Mutations in a minibinder against a Paracoccaceae outer membrane protein

The target is an outer membrane protein from Paracoccaceae, or possibly one domain of it.

Target sequence: MTKTFTSLSSAAAALLLGLASAPAAFADAAMFDGFYGGLSLGSVSPDANFIPNTIDSAFGYSLFAGYNHALSNDWVVGGELSYGASGAHGISGSAVTLDFENALTISARAGYVINRTMIYGRVGYQTVDVQPSTLATSIGAEGATFGLGVEHMFTENLSGRIEFSHSILDLDSGPPGAEFDTNTVSIGIAMHF

Starting binder sequence: NPPPNETPEEKEERERKEKNAKKYRKESVEMLEKHAGDGDEYAEERAKYSKDLIVLLAVYPPQ

In silico complex, binder last:
Amino acid sequence: MTKTFTSLSSAAAALLLGLASAPAAFADAAMFDGFYGGLSLGSVSPDANFIPNTIDSAFGYSLFAGYNHALSNDWVVGGELSYGASGAHGISGSAVTLDFENALTISARAGYVINRTMIYGRVGYQTVDVQPSTLATSIGAEGATFGLGVEHMFTENLSGRIEFSHSILDLDSGPPGAEFDTNTVSIGIAMHF
Amino acid sequence: NPPPNETPEEKEERERKEKNAKKYRKESVEMLEKHAGDGDEYAEERAKYSKDLIVLLAVYPPQ
Repeated sequence: MTKTFTSLSSAAAALLLGLASAPAAFADAAMFDGFYGGLSLGSVSPDANFIPNTIDSAFGYSLFAGYNHALSNDWVVGGELSYGASGAHGISGSAVTLDFENALTISARAGYVINRTMIYGRVGYQTVDVQPSTLATSIGAEGATFGLGVEHMFTENLSGRIEFSHSILDLDSGPPGAEFDTNTVSIGIAMHF
Repeated sequence: NPPPNETPEEKEERERKEKNAKKYRKESVEMLEKHAGDGDEYAEERAKYSKDLIVLLAVYPPQ
């Protein structure tokens, strides 16, 4: 019993000491460490498995905040919350447009740092309200989101990112399998603290 | 009407989406009929399916 508990405690302590006492050669990942907040702008391209018409791409934005933790190697892990919207998305052959409103995402990121640049992946969960232009009523959708991107520290506390993301959003209501898929290409800036 | 210059793959995808739209409208109507006359216990569920049906009809009305 003592050996087992000591071994687990020793491994946890060694990991924490390694992170806390990172050498100067480890500084690249450390520049991403900490809280950050920012905004992104992009092009959102939705598709629905129940709308035969093409849905136009439209402008989208998000505001985001998160926290990065630099590991004892060149890796960074972190969590992010974001809030955004996109639209108006036209539907080919129709006067109806769609707005994606109140898009709320919680996600985790993991990235590898080379100098001042991080290449990262993202996985998360998104909820959104889909609002047709002809109605006062919206329908909710939610599901997994995935991203791949590059973030570069231009200064000690200012970064830029370019990200491609894909979301699979099932409609909240009863018909199982009805969904929107979205592809987003975005560029953002973040202030690090 | 089908889009001009539609490939066979695009046609199959469009037809699948048309089938999905009809299926989802039918399922929404069936759920409303199943719970027709049910009490307050199912009121929120009926409201959801009504909203779904209205949205589905708005974005892809019956042909």

All structures and outcomes described here are computed predictions that have not been verified by experiment.

1. Val59→Phe alters a residue in the binder's second helix that rests against target Ile51 and Ile91. The mutation is predicted to be beneficial, and this mutant becomes the parent sequence. The binder shifts, and the ring settles among target Phe50, Ile51, Leu98, Val130, Pro132, Ile139 and Phe180. Filling this hydrophobic pocket probably outweighs the accompanying losses, which include a hydrogen bond from binder Asn20 to the backbone of target Asn49.

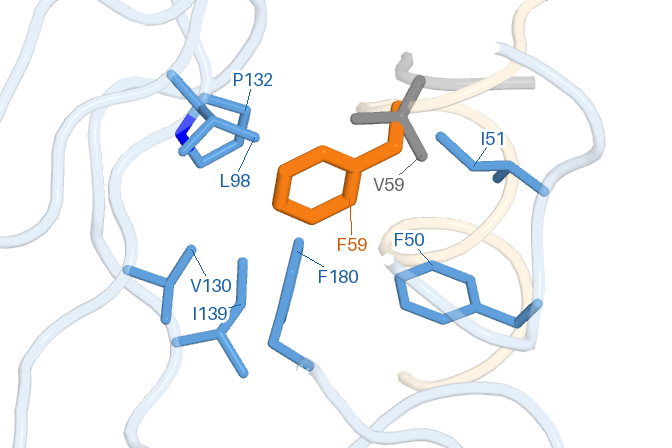
Binder Val59→Phe, with the old side chain in gray, the new one in orange, and target residues including Phe50, Leu98 and Phe180 in blue. Each close-up shows one of several predicted models, with close polar atoms joined by dashes; some don't hold up in repeat predictions, and the text doesn't count them.

2. Tyr24→Val replaces a ring in the binder's first helix that lies on target Pro175 and Pro176. The mutant ranks worse than the parent sequence and is dropped. Valine reaches only Pro175, suggesting that a short, branched side chain covers this target loop less well than an aromatic ring.

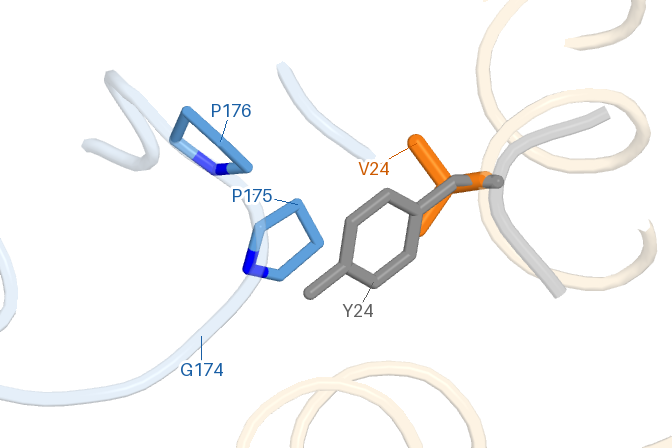
Binder Tyr24→Val beside target Gly174, Pro175 and Pro176.

3. Leu56→Ala trims a second-helix side chain that also contacts target Pro175. It is predicted to be severely damaging and is discarded. No reliable binding arrangement emerges, so the cause is uncertain, but leucine may supply nonpolar bulk that seats the helix against the target.

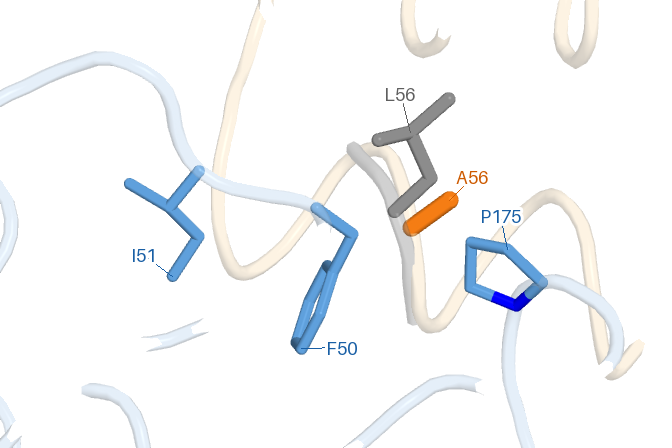
Binder Leu56→Ala near target Phe50, Ile51 and Pro175.

4. Val55→Leu lengthens a second-helix residue that touches target Ile139, Ser173 and Gly174. The modelled interaction gets much weaker, and valine is retained. The mutant cannot be placed on the target with confidence. Both side chains are hydrophobic, so leucine's particular shape may be a poor match for these surroundings.

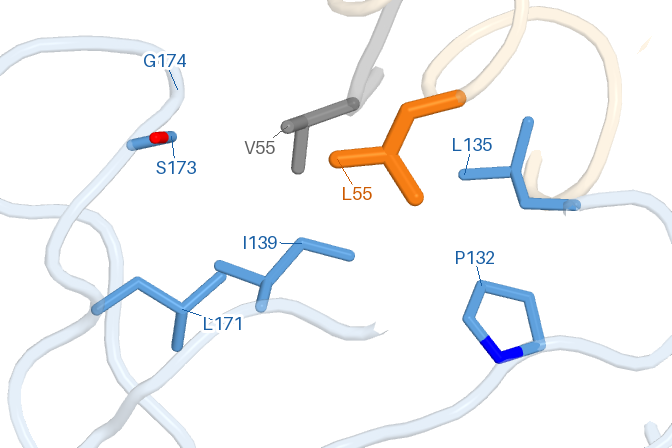
Binder Val55→Leu with target residues including Ile139, Ser173 and Gly174.

5. Ala21→Met extends a first-helix residue that only grazes target Phe50. The change is predicted to be neutral and is not kept. Methionine meets target Phe50 and Pro175, but binder Lys17 and Tyr60 lose contact with target Ile51, so the gains and losses may cancel.

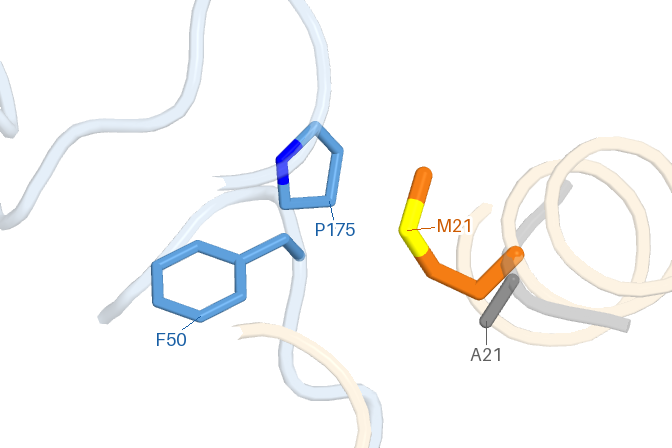
Binder Ala21→Met next to target Phe50 and Pro175.

6. Ala58→Tyr changes a second-helix residue that sits against target Pro132 and Leu135 and hydrogen-bonds through its own backbone to target Thr134. The mutation is expected to hurt greatly, and the parent sequence stands. The model yields no dependable complex. The helix approaches the target closely here, probably leaving too little room for tyrosine.

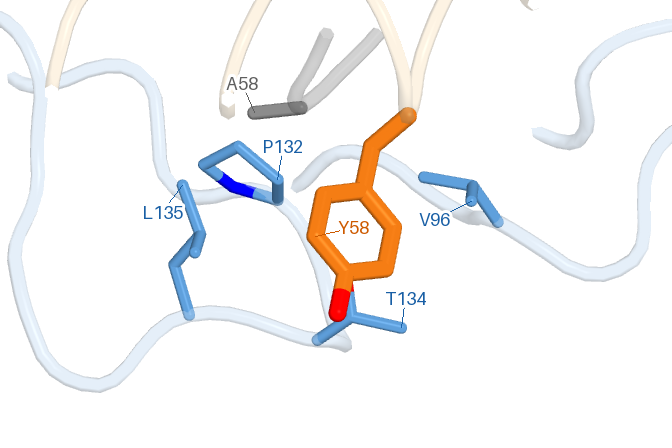
Binder Ala58→Tyr near target Val96, Pro132, Thr134 and Leu135.

7. Tyr24→Ser puts a small polar residue in place of the binder ring that covers target Pro175 and Pro176. It is predicted to be deleterious, so tyrosine stays. Serine scarcely reaches Pro175. Together with the valine mutant, this suggests that neither a hydroxyl nor a small hydrophobic group replaces the reach and surface of tyrosine.

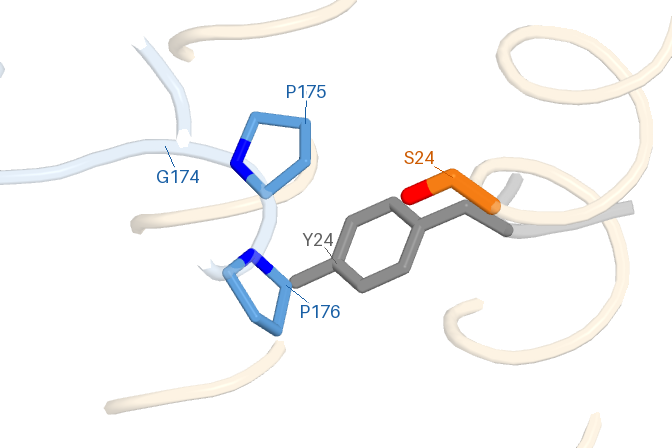
Binder Tyr24→Ser beside target Gly174, Pro175 and Pro176.

8. Leu56→Tyr/Phe59→Glu alters the second helix, where the leucine touches target Pro175 and the phenylalanine fills the pocket around target Phe50, Leu98 and Phe180. The mutant ranks far worse and is set aside. Its position on the target is unresolved. Burying a carboxylate among nonpolar residues would be costly, and tyrosine might crowd its neighbours, but the effects cannot be separated.

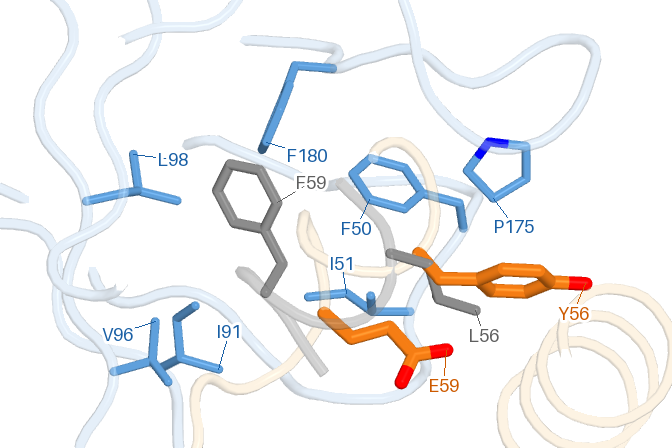
Binder Leu56→Tyr/Phe59→Glu laid onto the earlier design's pose, with target residues including Phe50, Leu98, Pro175 and Phe180.

9. Asp52→Phe replaces a second-helix residue that contacts target Gly174 and hydrogen-bonds to its backbone. The modelled interaction gets stronger, and the mutation joins Phe59 in the parent sequence. The binder moves again, with the new ring against target Phe50, Leu171, Gly174, Pro175 and Ala178. Binder Asn20 and Tyr24 gain hydrogen bonds to the backbones of target Asn49 and Gly177, respectively. This largely nonpolar patch apparently suits a ring better than a charged group.

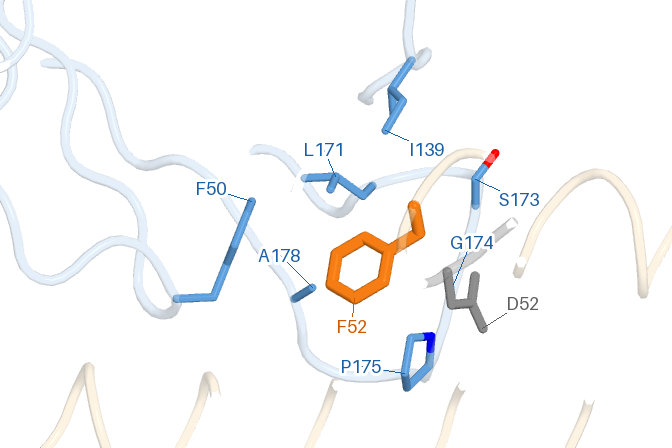
Binder Asp52→Phe with target residues including Phe50, Leu171, Pro175 and Ala178.

10. Tyr49→His exchanges one ring for another at a second-helix site touching target Gly174 and Pro175. The mutant ranks about the same and is not adopted. Histidine keeps both contacts, so a smaller ring seems sufficient. Added contacts elsewhere, such as binder Phe52 with target Ile139, bring no evident benefit.

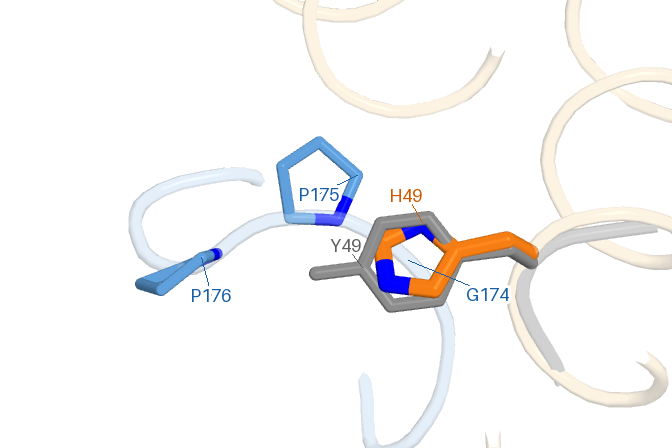
Binder Tyr49→His alongside target Gly174, Pro175 and Pro176.

11. Asn20→Ser shortens the first-helix residue that hydrogen-bonds to the backbone of target Asn49. The mutation is expected to hurt, and asparagine remains. Serine only brushes Asn49 and is probably too short to make the bond. New contacts elsewhere, including binder Ala21 with target Phe50, do not appear to compensate.

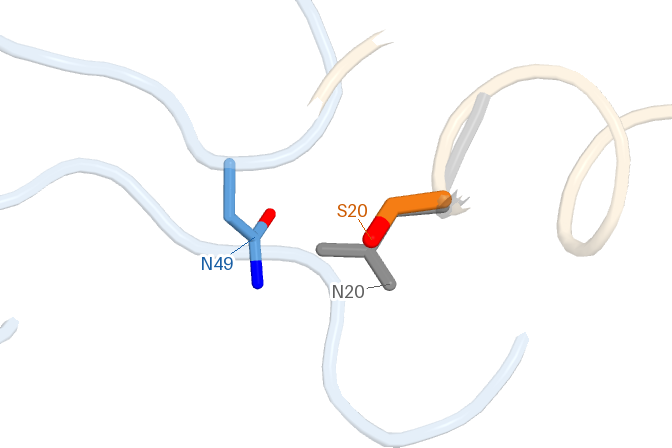
Binder Asn20→Ser next to target Asn49.

12. Asn20→His/Ile54→Ser changes that same hydrogen-bonding residue along with a second-helix residue resting on target Leu135. The pair is predicted to be neutral, leaving the parent sequence unchanged. Histidine touches target Asn49 and preserves the bond to its backbone, while serine still meets Leu135. These retained contacts may explain the tolerance, although neither mutation is examined alone.

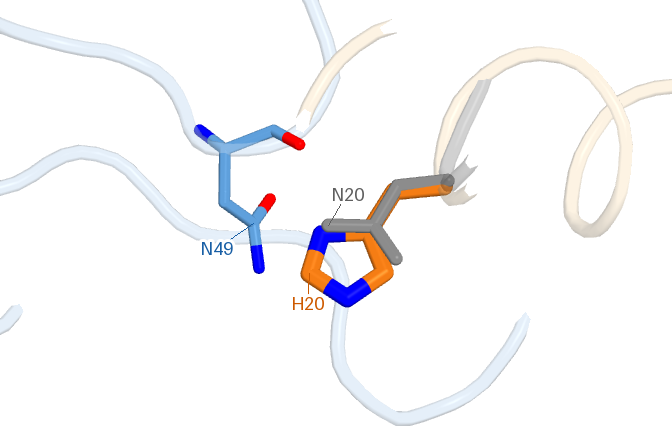
Binder Asn20→His next to target Asn49.

13. Val55→Phe enlarges a second-helix residue that now contacts target Pro132, Leu135 and Ile139. It is predicted to be advantageous and enters the parent sequence. The ring reaches target Phe50, Ile51, Leu98, Pro132, Ile139 and Phe180, much of the pocket that binder Phe59 occupies in mutant 1. A flat ring may fit where leucine does not, but mutant 4 has Asp52 and a different parent pose, so shape need not be the whole explanation.

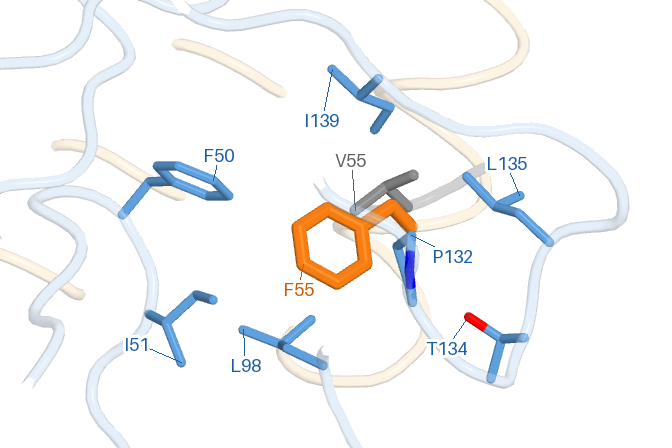
Binder Val55→Phe with target residues including Phe50, Leu98, Pro132 and Ile139.

14. Glu15→Leu/Phe59→Val changes a first-helix residue with no persistent target contact and a second-helix ring that by now lies on target Ile51, Ile91 and Val96. The mutant ranks better, and both mutations are carried forward. Leu15 likewise makes no lasting contact, and Val59 keeps target Ile51 and Ile91. Binder Phe55 gains target Val130, binder Phe52 gains target Ile139, and binder Tyr24 hydrogen-bonds to the backbone of target Ala178. With Phe55 in the pocket, a smaller neighbour may let the interface settle, though a contribution from Leu15 cannot be excluded.

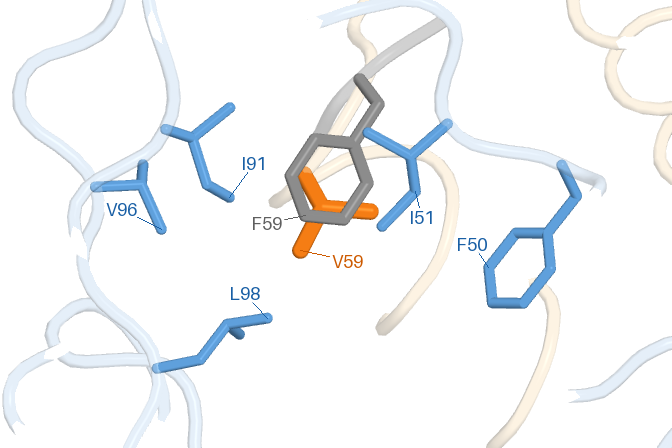
Binder Phe59→Val, with the old binder laid onto the new pose, near target residues including Ile51, Ile91 and Val96.

15. Lys48→Asn removes a positive charge from a second-helix position touching target Ser173. It is predicted to be tolerated without benefit and is not retained. Asparagine maintains the contact, suggesting that the charge matters little, although binder Phe52 loses touch with target Phe50.

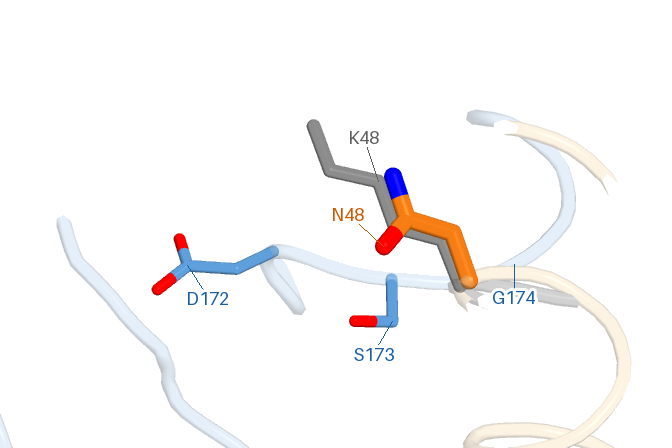
Binder Lys48→Asn near target Asp172, Ser173 and Gly174.

16. Lys51→Arg conserves the charge of a second-helix residue in marginal contact with target Ser138, Ile139 and Ser173. The modelled interaction is essentially unchanged, so lysine stays. Arginine hydrogen-bonds to the backbone of target Ser138, a gain perhaps offset by lost contact between binder Phe52 and target Phe50.

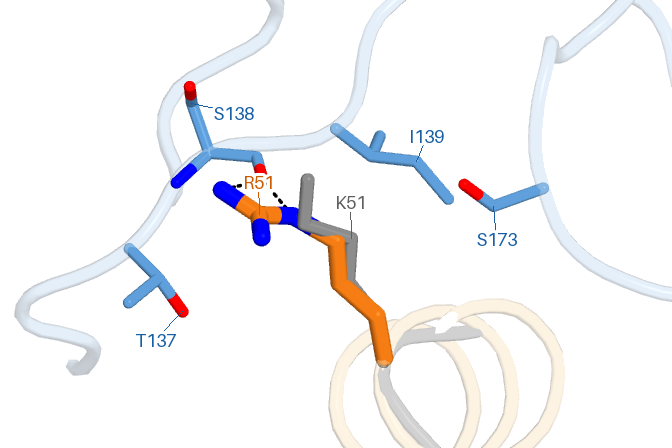
Binder Lys51→Arg beside target Thr137, Ser138, Ile139 and Ser173.

The best design overall is mutant 14, which ranks far better than the starting binder and has a confidently predicted interface. It differs from the start by Glu15→Leu/Asp52→Phe/Val55→Phe, position 59 having returned to valine.

Final binder sequence: NPPPNETPEEKEERLRKEKNAKKYRKESVEMLEKHAGDGDEYAEERAKYSKFLIFLLAVYPPQ

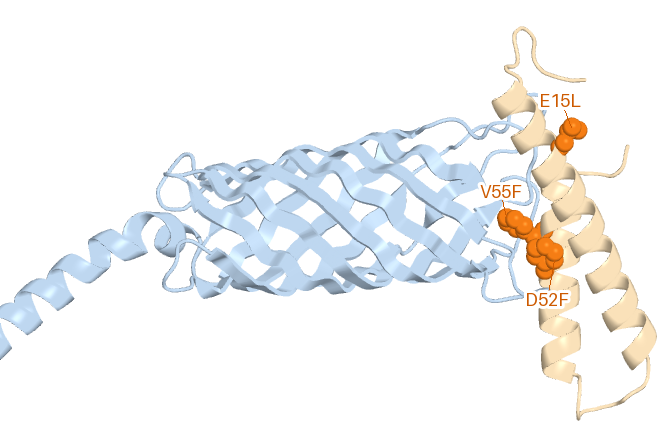
The final complex, with the target in pale blue, the binder in pale orange and the side chains that differ from the start as orange spheres.

The predictions favor a binder that presents aromatic rings to the target's hydrophobic surface around Phe50. Binder Phe55 fills the pocket lined by target Leu98, Val130, Pro132, Ile139 and Phe180, while binder Phe52 covers target Leu171 and the adjoining loop. At binder position 59, phenylalanine helps when it can occupy that pocket, but valine suffices once Phe55 is there. Around this core, the binder is best served by leucine at 56, a small residue at 58, tyrosine at 24 to cover the target's Pro175 loop and bond to its backbone, and a side chain at 20 able to hydrogen-bond to the backbone of target Asn49.

Binder positions 21, 48, 49, 51 and 54 accept the mutations tried without predicted gain. The predictions disfavor small replacements for binder Tyr24 or Leu56, serine at 20, a bulky ring at 58 and, at least alongside Asp52, both leucine at 55 and the pairing of Tyr56 with a negative charge at 59.